Reading a Minibinder Interface on an ADF-H Domain

A phenylalanine stands out from a helix of the target, an ADF-H domain-containing protein, offering an aromatic ring amid a site built from helix, strands and loops. Facing it is a 66-residue minibinder with two helices. The structures here are models and the outcomes are computed, so every effect on binding is a prediction and none is a measurement.

Target sequence: MPLKLDNESELREAQAALFNINSTGGWVMLNYVGPSTVHFAAGGENFEEIVNLLEDDQIQYGVLRIGNIEEKGTLKTTVRDVFFCWIGPGVGIIEKGKKTAFLGDAQQLLQPYHADITVLNKKNFNRENILDRSHPLSGSHVID

Starting binder sequence: METEEERRERRLRELEEQMAYHFSEMEDDAEEIARADGEEARYYAKEFNYNFRMFQFFLQLYLKLS

That phenylalanine is the target's Phe19. The binder's second helix runs past it and on toward the target loop from Gln111 to His114, while the first helix lies by the target's Asn20 and Ile21. All mutations are in the binder. Each mutant is made from, and compared with, the best design so far, called the reference.

Q: What happens when E47R, F57N and F58Q are made together? In the binder's second helix, Glu47 grazes the target's His114, Phe57 packs against Gln15, Ala16, Phe19 and Pro112, and Phe58 rests on Ala16 and Phe19.

A: The modelled interaction gets much weaker, and the starting design remains the reference. The mutant cannot be placed reliably on the target. Putting polar amides where two rings covered a largely nonpolar patch is a likely cause, although the three mutations cannot be separated here.

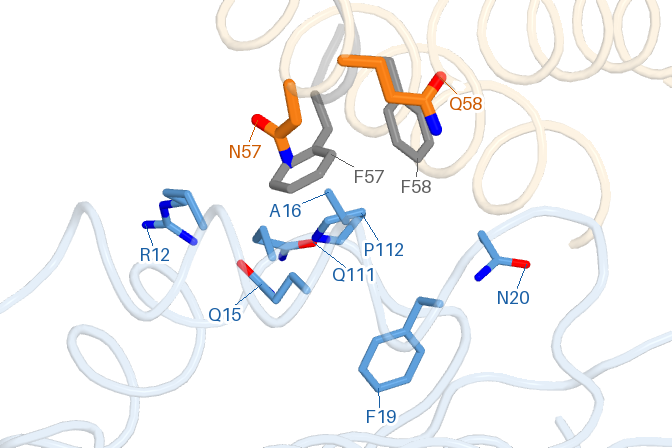
F57N and F58Q near the target's Ala16, Phe19 and Pro112, with old side chains in gray, new ones in orange and target residues in blue. The close-ups each come from a single predicted structure, whose polar contacts are dashed; a bond that most other predictions lack is treated as absent in the text.

Q: How does E39D fare? The binder's Glu39, in the second helix, only brushes the target's Leu137.

A: It is predicted to be harmless but no help, so it is not kept. Asp39 packs against Leu137, but a short acidic side chain probably gains little from lying beside a leucine.

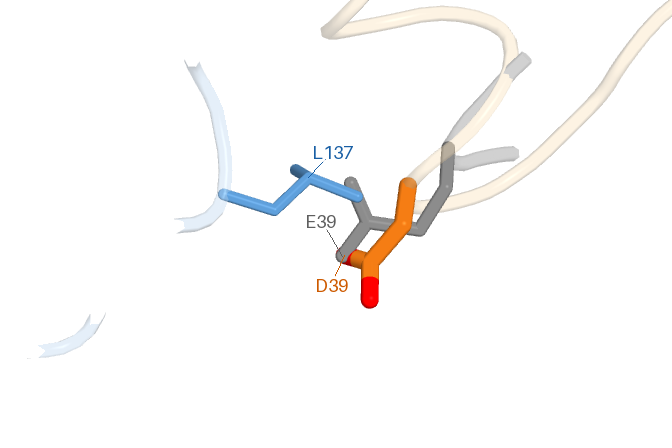
E39D beside the target's Leu137.

Q: What does F57M do on its own? The binder's Phe57 ring lies against the target's Gln15, Ala16, Phe19 and Pro112.

A: It is predicted to diminish binding sharply, and Phe57 stays. No dependable binding arrangement emerges. Methionine is hydrophobic too, so greasiness alone seems insufficient. A broad, rigid ring probably fills the space between the target's helix and Pro112 in a way that a thin, flexible chain cannot.

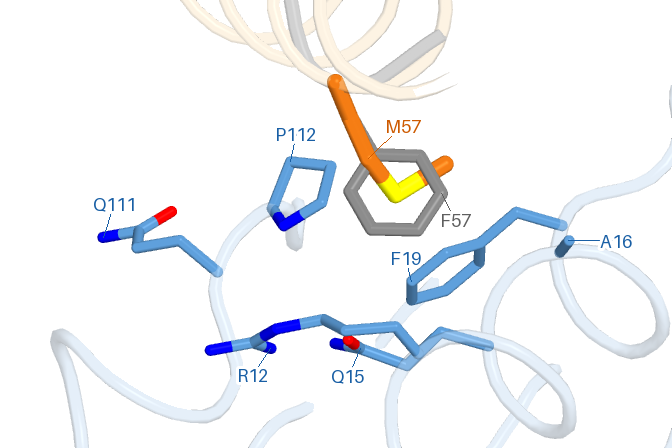
F57M among the target's Gln15, Ala16, Phe19 and Pro112.

Q: What about R53I? Arg53, one helical turn before Phe57 in the binder, packs on the target's Gln111 and hydrogen bonds to the backbone of Tyr113.

A: This mutation is predicted to be harmful and is dropped. The mutant's position on the target is uncertain. Isoleucine is shorter and its side chain cannot donate a hydrogen bond, which may make it a poor partner for this loop's exposed polar groups.

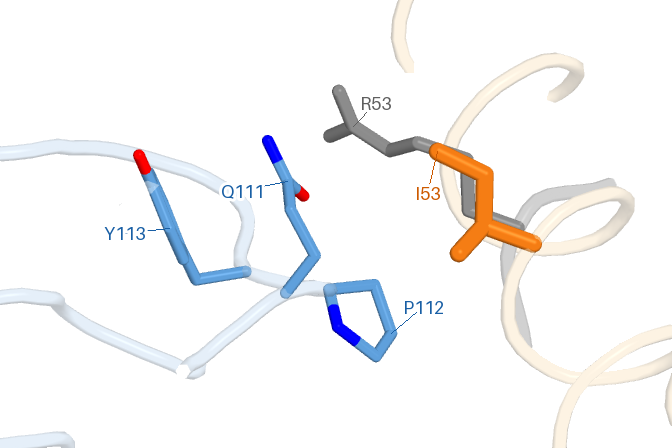
R53I next to the target's Gln111, Pro112 and Tyr113.

Q: What follows from F58W? The binder's Phe58 sits on the target's Ala16 and Phe19.

A: F58W is predicted to boost binding, and this mutant becomes the reference. Trp58 keeps both contacts and also reaches the target's Asn20. Its larger double ring probably covers more of the surface around Phe19, shielding it from water.

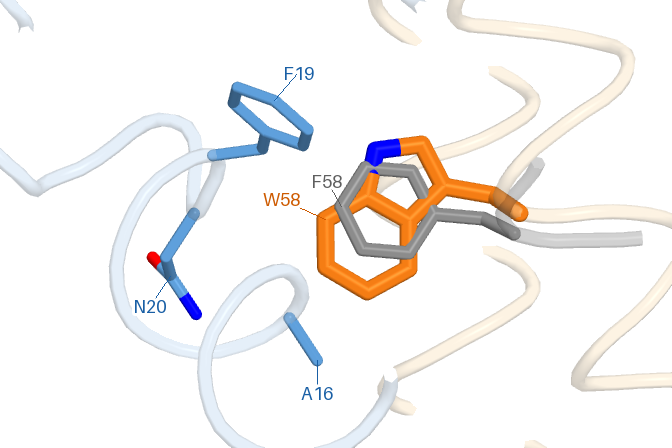
F58W against the target's Ala16, Phe19 and Asn20.

Q: How does the binder respond to E47M? In the current reference, its Glu47 makes only glancing contact with the target's Thr77 and His114.

A: Predicted binding is essentially unchanged, and Glu47 is retained. Met47 packs against the target's His114 and Pro136, so a new contact need not bring a gain. Perhaps the cost of fixing a flexible side chain in place offsets the packing.

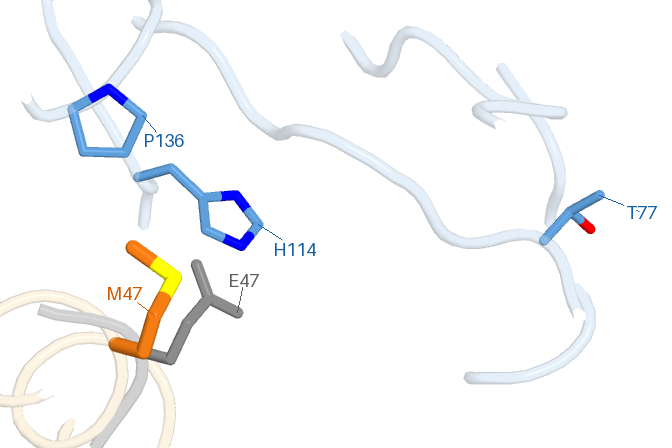
E47M near the target's Thr77, His114 and Pro136.

Q: What is the effect of D29N? Asp29, in the binder's first helix, forms a salt bridge with the target's Lys76.

A: The change is predicted to be harmless, and the reference stands. Asn29 has no lasting contact with the target, and the binder's Arg53 also loses its hydrogen bond to the Tyr113 backbone. The salt bridge may be worth little because water competes well for charges at the edge of an interface.

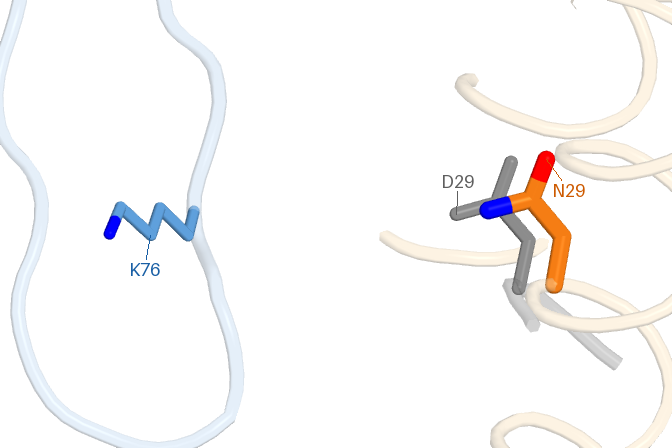
D29N and the target's Lys76.

Q: And D29S, which puts a smaller side chain in place of the same binder aspartate that pairs with the target's Lys76?

A: The modelled interaction is about as strong as before, and Asp29 stays. Ser29 makes no persistent contact either. Two different neutral replacements now suggest that this particular charge pair is dispensable.

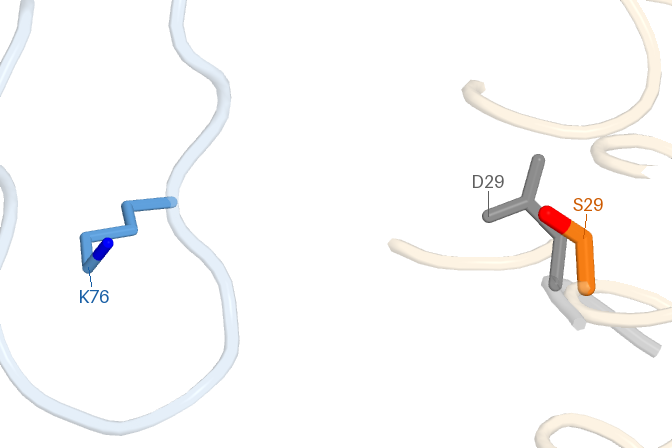
D29S and the target's Lys76.

Q: What does W58M do? The binder's Trp58 spans the target's Ala16, Phe19 and Asn20.

A: The modelled interaction gets weaker, so tryptophan is kept. Met58 touches only Phe19. The binder's Leu61 now packs on Ala16, evidently without making up the difference, and Arg53 loses its bond to the Tyr113 backbone. The likeliest explanation is that methionine covers less of this patch than a wide ring does.

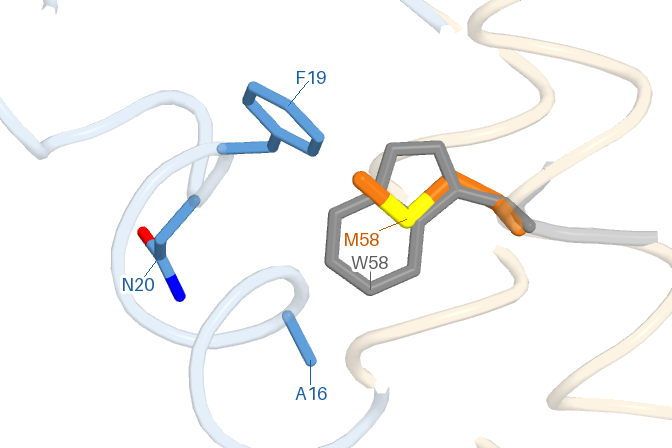
W58M by the target's Ala16, Phe19 and Asn20.

Q: How do D28K, E39D and E40P behave together? The binder's Asp28, in the first helix, forms a salt bridge with the target's Lys76. In the second helix, Glu39 skims Leu137 and Glu40 has no regular partner on the target.

A: The combination is predicted to be neutral, and none of it is carried forward. Lys28 gives up the salt bridge, Asp39 packs on Leu137, Pro40 stays clear of the target, and the Arg53 bond to the Tyr113 backbone disappears. Proline may be tolerated because it falls near the start of a helix. Opposing effects could be cancelling, but this edge of the interface appears forgiving.

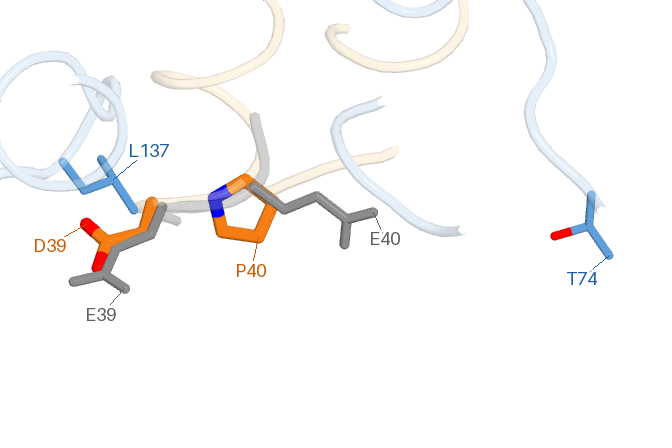
E39D and E40P near the target's Thr74 and Leu137.

Q: What comes of combining E17V, A36T and K46H? The binder's Glu17, in the first helix, and Ala36, in the connecting loop, have no stable target contacts. Lys46, in the second helix, hydrogen bonds to the backbone of the target's Pro136.

A: Together they are predicted to be helpful, and all three enter the reference. Val17 lightly touches the target's Ile21, Thr36 makes no steady contact, and His46 hydrogen bonds to the backbone of His114. A compact, less flexible histidine may suit that loop better than lysine suited its old partner, but no single mutation can be given the credit.

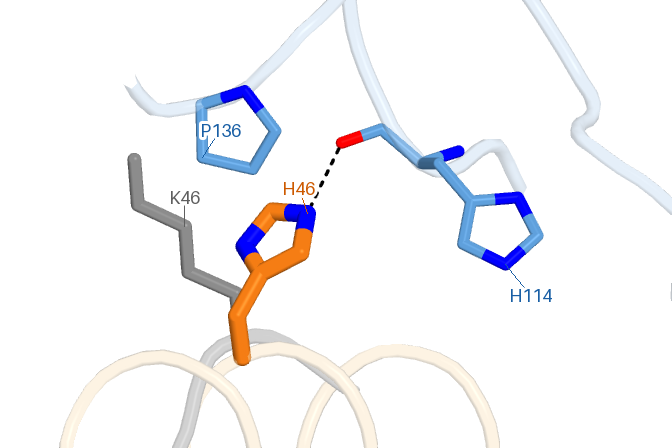
K46H with the target's His114 and Pro136.

Q: What does W58M do in this updated reference? The binder's Trp58 still lies across the target's Ala16, Phe19 and Asn20.

A: It is again predicted to diminish binding, and Trp58 remains. Met58 contacts Phe19 alone. Elsewhere in the binder, Arg53 gains packing on Gln111, while Gln18 loses its packing on Asn20. These side effects differ between the two backgrounds, so the shared loss of coverage at position 58 is the more convincing cause.

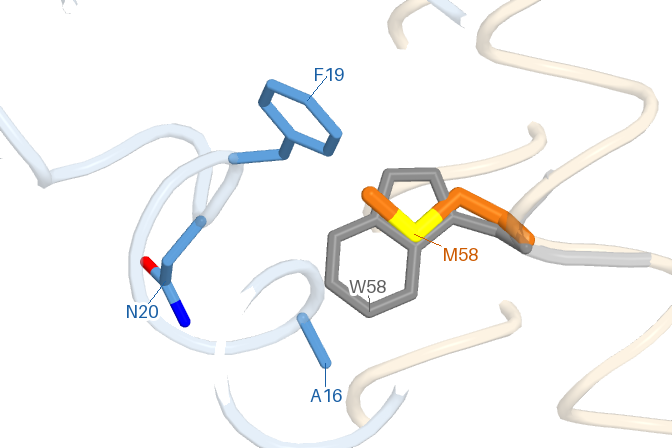
W58M in the updated binder, facing the target's Ala16, Phe19 and Asn20.

Q: What happens with L63K? Leu63, near the end of the binder's second helix, has no sustained contact with the target.

A: The modelled interaction gets stronger, and Lys63 joins the reference. The lysine makes no steady target contact either, so the contacts do not explain the gain. One possibility is that a charged residue suits this part of the binder's own surface better than leucine.

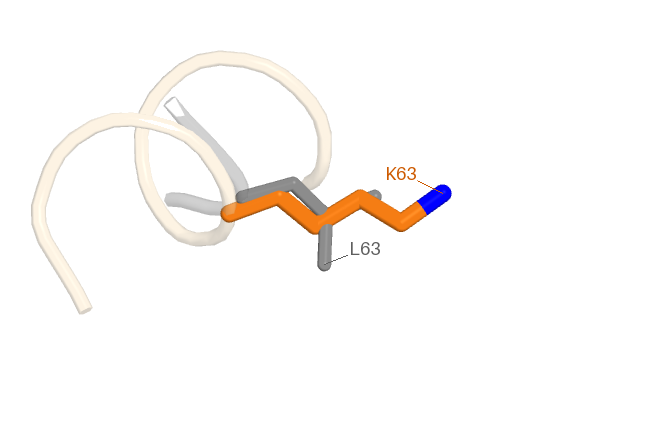
L63K, with no target residue close enough to be drawn.

Q: How does F52A turn out? Phe52 belongs to the binder's second helix and makes no consistent target contact.

A: It is predicted to be harmless, with no gain, and the reference is unchanged. Ala52 also stays off the target. Compare this with position 57: the value of a phenylalanine seems to depend on what it faces.

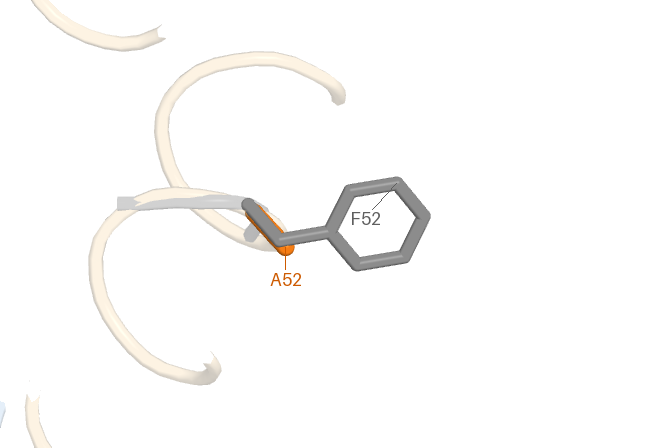
F52A, with no target residue near enough to show.

Q: What do E47D, Y50F and R53N do as a group? The binder's Glu47 grazes the target's His114. Tyr50 hydrogen bonds to Asp81 and packs on Asp81, Tyr113 and His114, while Arg53 hydrogen bonds to Gln111 and the Tyr113 backbone.

A: The group is predicted to be harmful and is set aside. Asp47 still grazes His114. Phe50 keeps its packing on Tyr113 and His114 but, lacking a hydroxyl, loses Asp81. Asn53 only just reaches Gln111 and Pro112. The missing hydrogen bonds are a plausible cause, though the share due to each mutation is unknown.

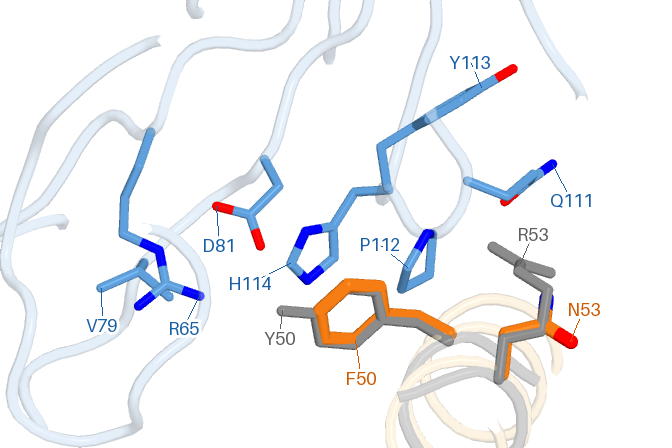
Y50F and R53N near the target's Asp81, Gln111, Tyr113 and His114.

Q: What is the result of Q56A? Gln56 adjoins Phe57 in the binder's second helix and has no regular contact with the target.

A: Predicted binding hardly moves, and Gln56 is left in place. Ala56 has no steady contact either. A helix turns about 100 degrees per residue, so immediate neighbors can face quite different surroundings.

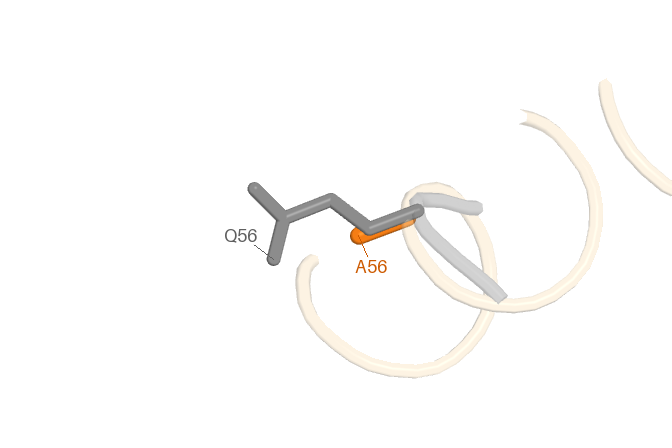
Q56A, with no target residue within drawing range.

Q: What about E4P? Glu4, at the start of the binder's first helix, has no lasting contact with the target.

A: This is predicted to make little difference and is not adopted. Pro4 is likewise out of contact. Proline disrupts the middle of a helix but often fits the first turn, which may explain the tolerance.

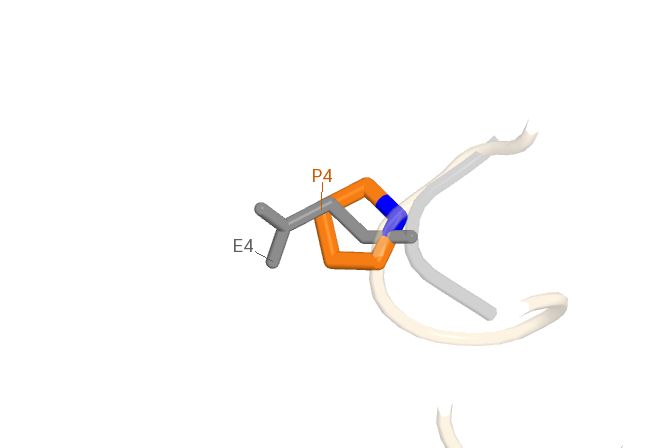
E4P, with no target residue nearby to draw.

Q: How do Q18W, Y21F and H22F act together in the binder's first helix? Gln18 packs on the target's Asn20 and Ile21 and hydrogen bonds to the Ile21 backbone. Tyr21 packs on Ile21, and His22 touches it lightly.

A: They are predicted to diminish binding greatly, and the reference holds. Trp18 keeps the packing but not the hydrogen bond, Phe21 still meets Ile21, and Phe22 has no steady contact. Farther off, the binder's Glu25 loses its salt bridge to Lys76, and Arg53 loses its bond to the Tyr113 backbone while gaining packing on Gln111. The added bulk and lost polar groups may shift how the binder sits, but the cause cannot be pinned on one mutation.

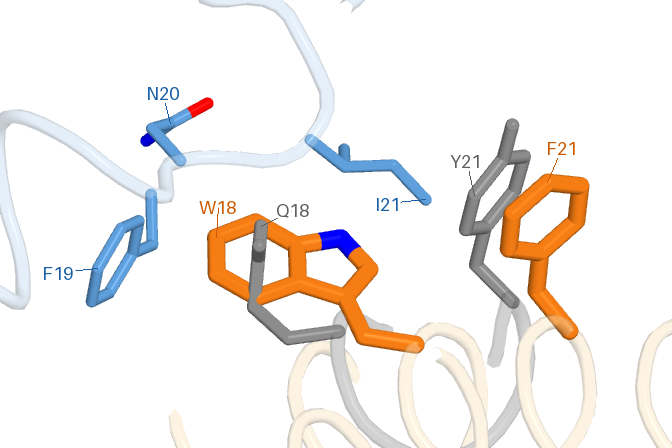
Q18W and Y21F by the target's Phe19, Asn20 and Ile21.

Q: What does Y50E do? The binder's Tyr50 hydrogen bonds to the target's Asp81 and packs against that residue, Tyr113 and His114.

A: The modelled interaction becomes far weaker, so Tyr50 stays. The mutant has no trustworthy placement on the target. Glutamate removes the ring and would bring a negative charge toward Asp81, probably replacing a hydrogen bond with repulsion. Both this and the earlier Phe50 mutant fit a site that suits a ring with a hydroxyl.

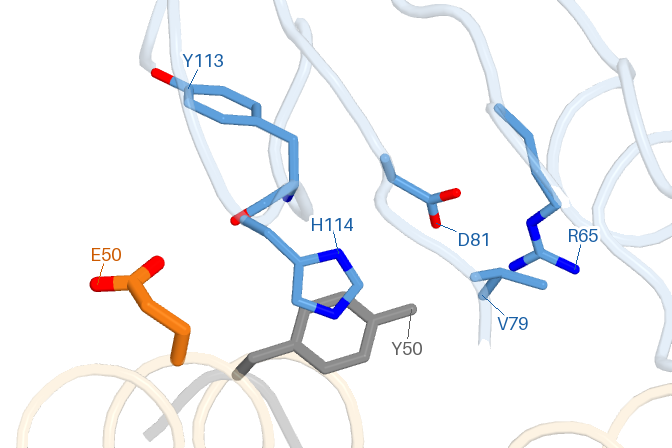
Y50E near the target's Arg65, Asp81, Tyr113 and His114.

The best design overall carries E17V, A36T, K46H, F58W and L63K. It is predicted to bind far better than the starting design, and its interface is modelled with confidence.

Final binder sequence: METEEERRERRLRELEVQMAYHFSEMEDDAEEIARTDGEEARYYAHEFNYNFRMFQFWLQLYKKLS

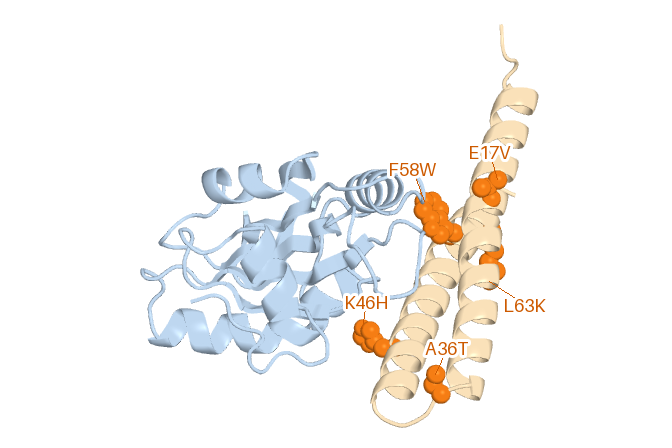
The whole final complex, with the target in pale blue, the binder in pale orange and side chains that differ from the start as orange spheres.

What does this target want from a binder? The predictions favor broad aromatic cover around the target's Phe19: phenylalanine at binder position 57, reaching Gln15, Ala16 and Pro112, and tryptophan at 58, extending from Ala16 to Asn20. The binder's Met54 also packs on Phe19 and Pro112, but was never varied. Further along, they favor side chains that reach polar partners: tyrosine at 50 for the target's Asp81, and arginine at 53 for Gln111 and the Tyr113 backbone. The binder's His46, bonded to the His114 backbone, and Gln18, bonded to the Ile21 backbone, also belong to the favored design, though neither was changed alone.

The predictions argue against methionine at 57 or 58, an acid at 50 and isoleucine at 53. They also disfavor, as sets, the mutations that include amides at 57 and 58 and those that make 18, 21 and 22 all bulky and hydrophobic. They show little preference for the salt bridge from binder position 29 to the target's Lys76, or for extra packing from 39 or 47. Away from the target, most changes tried are neutral, though lysine is favored over leucine at 63.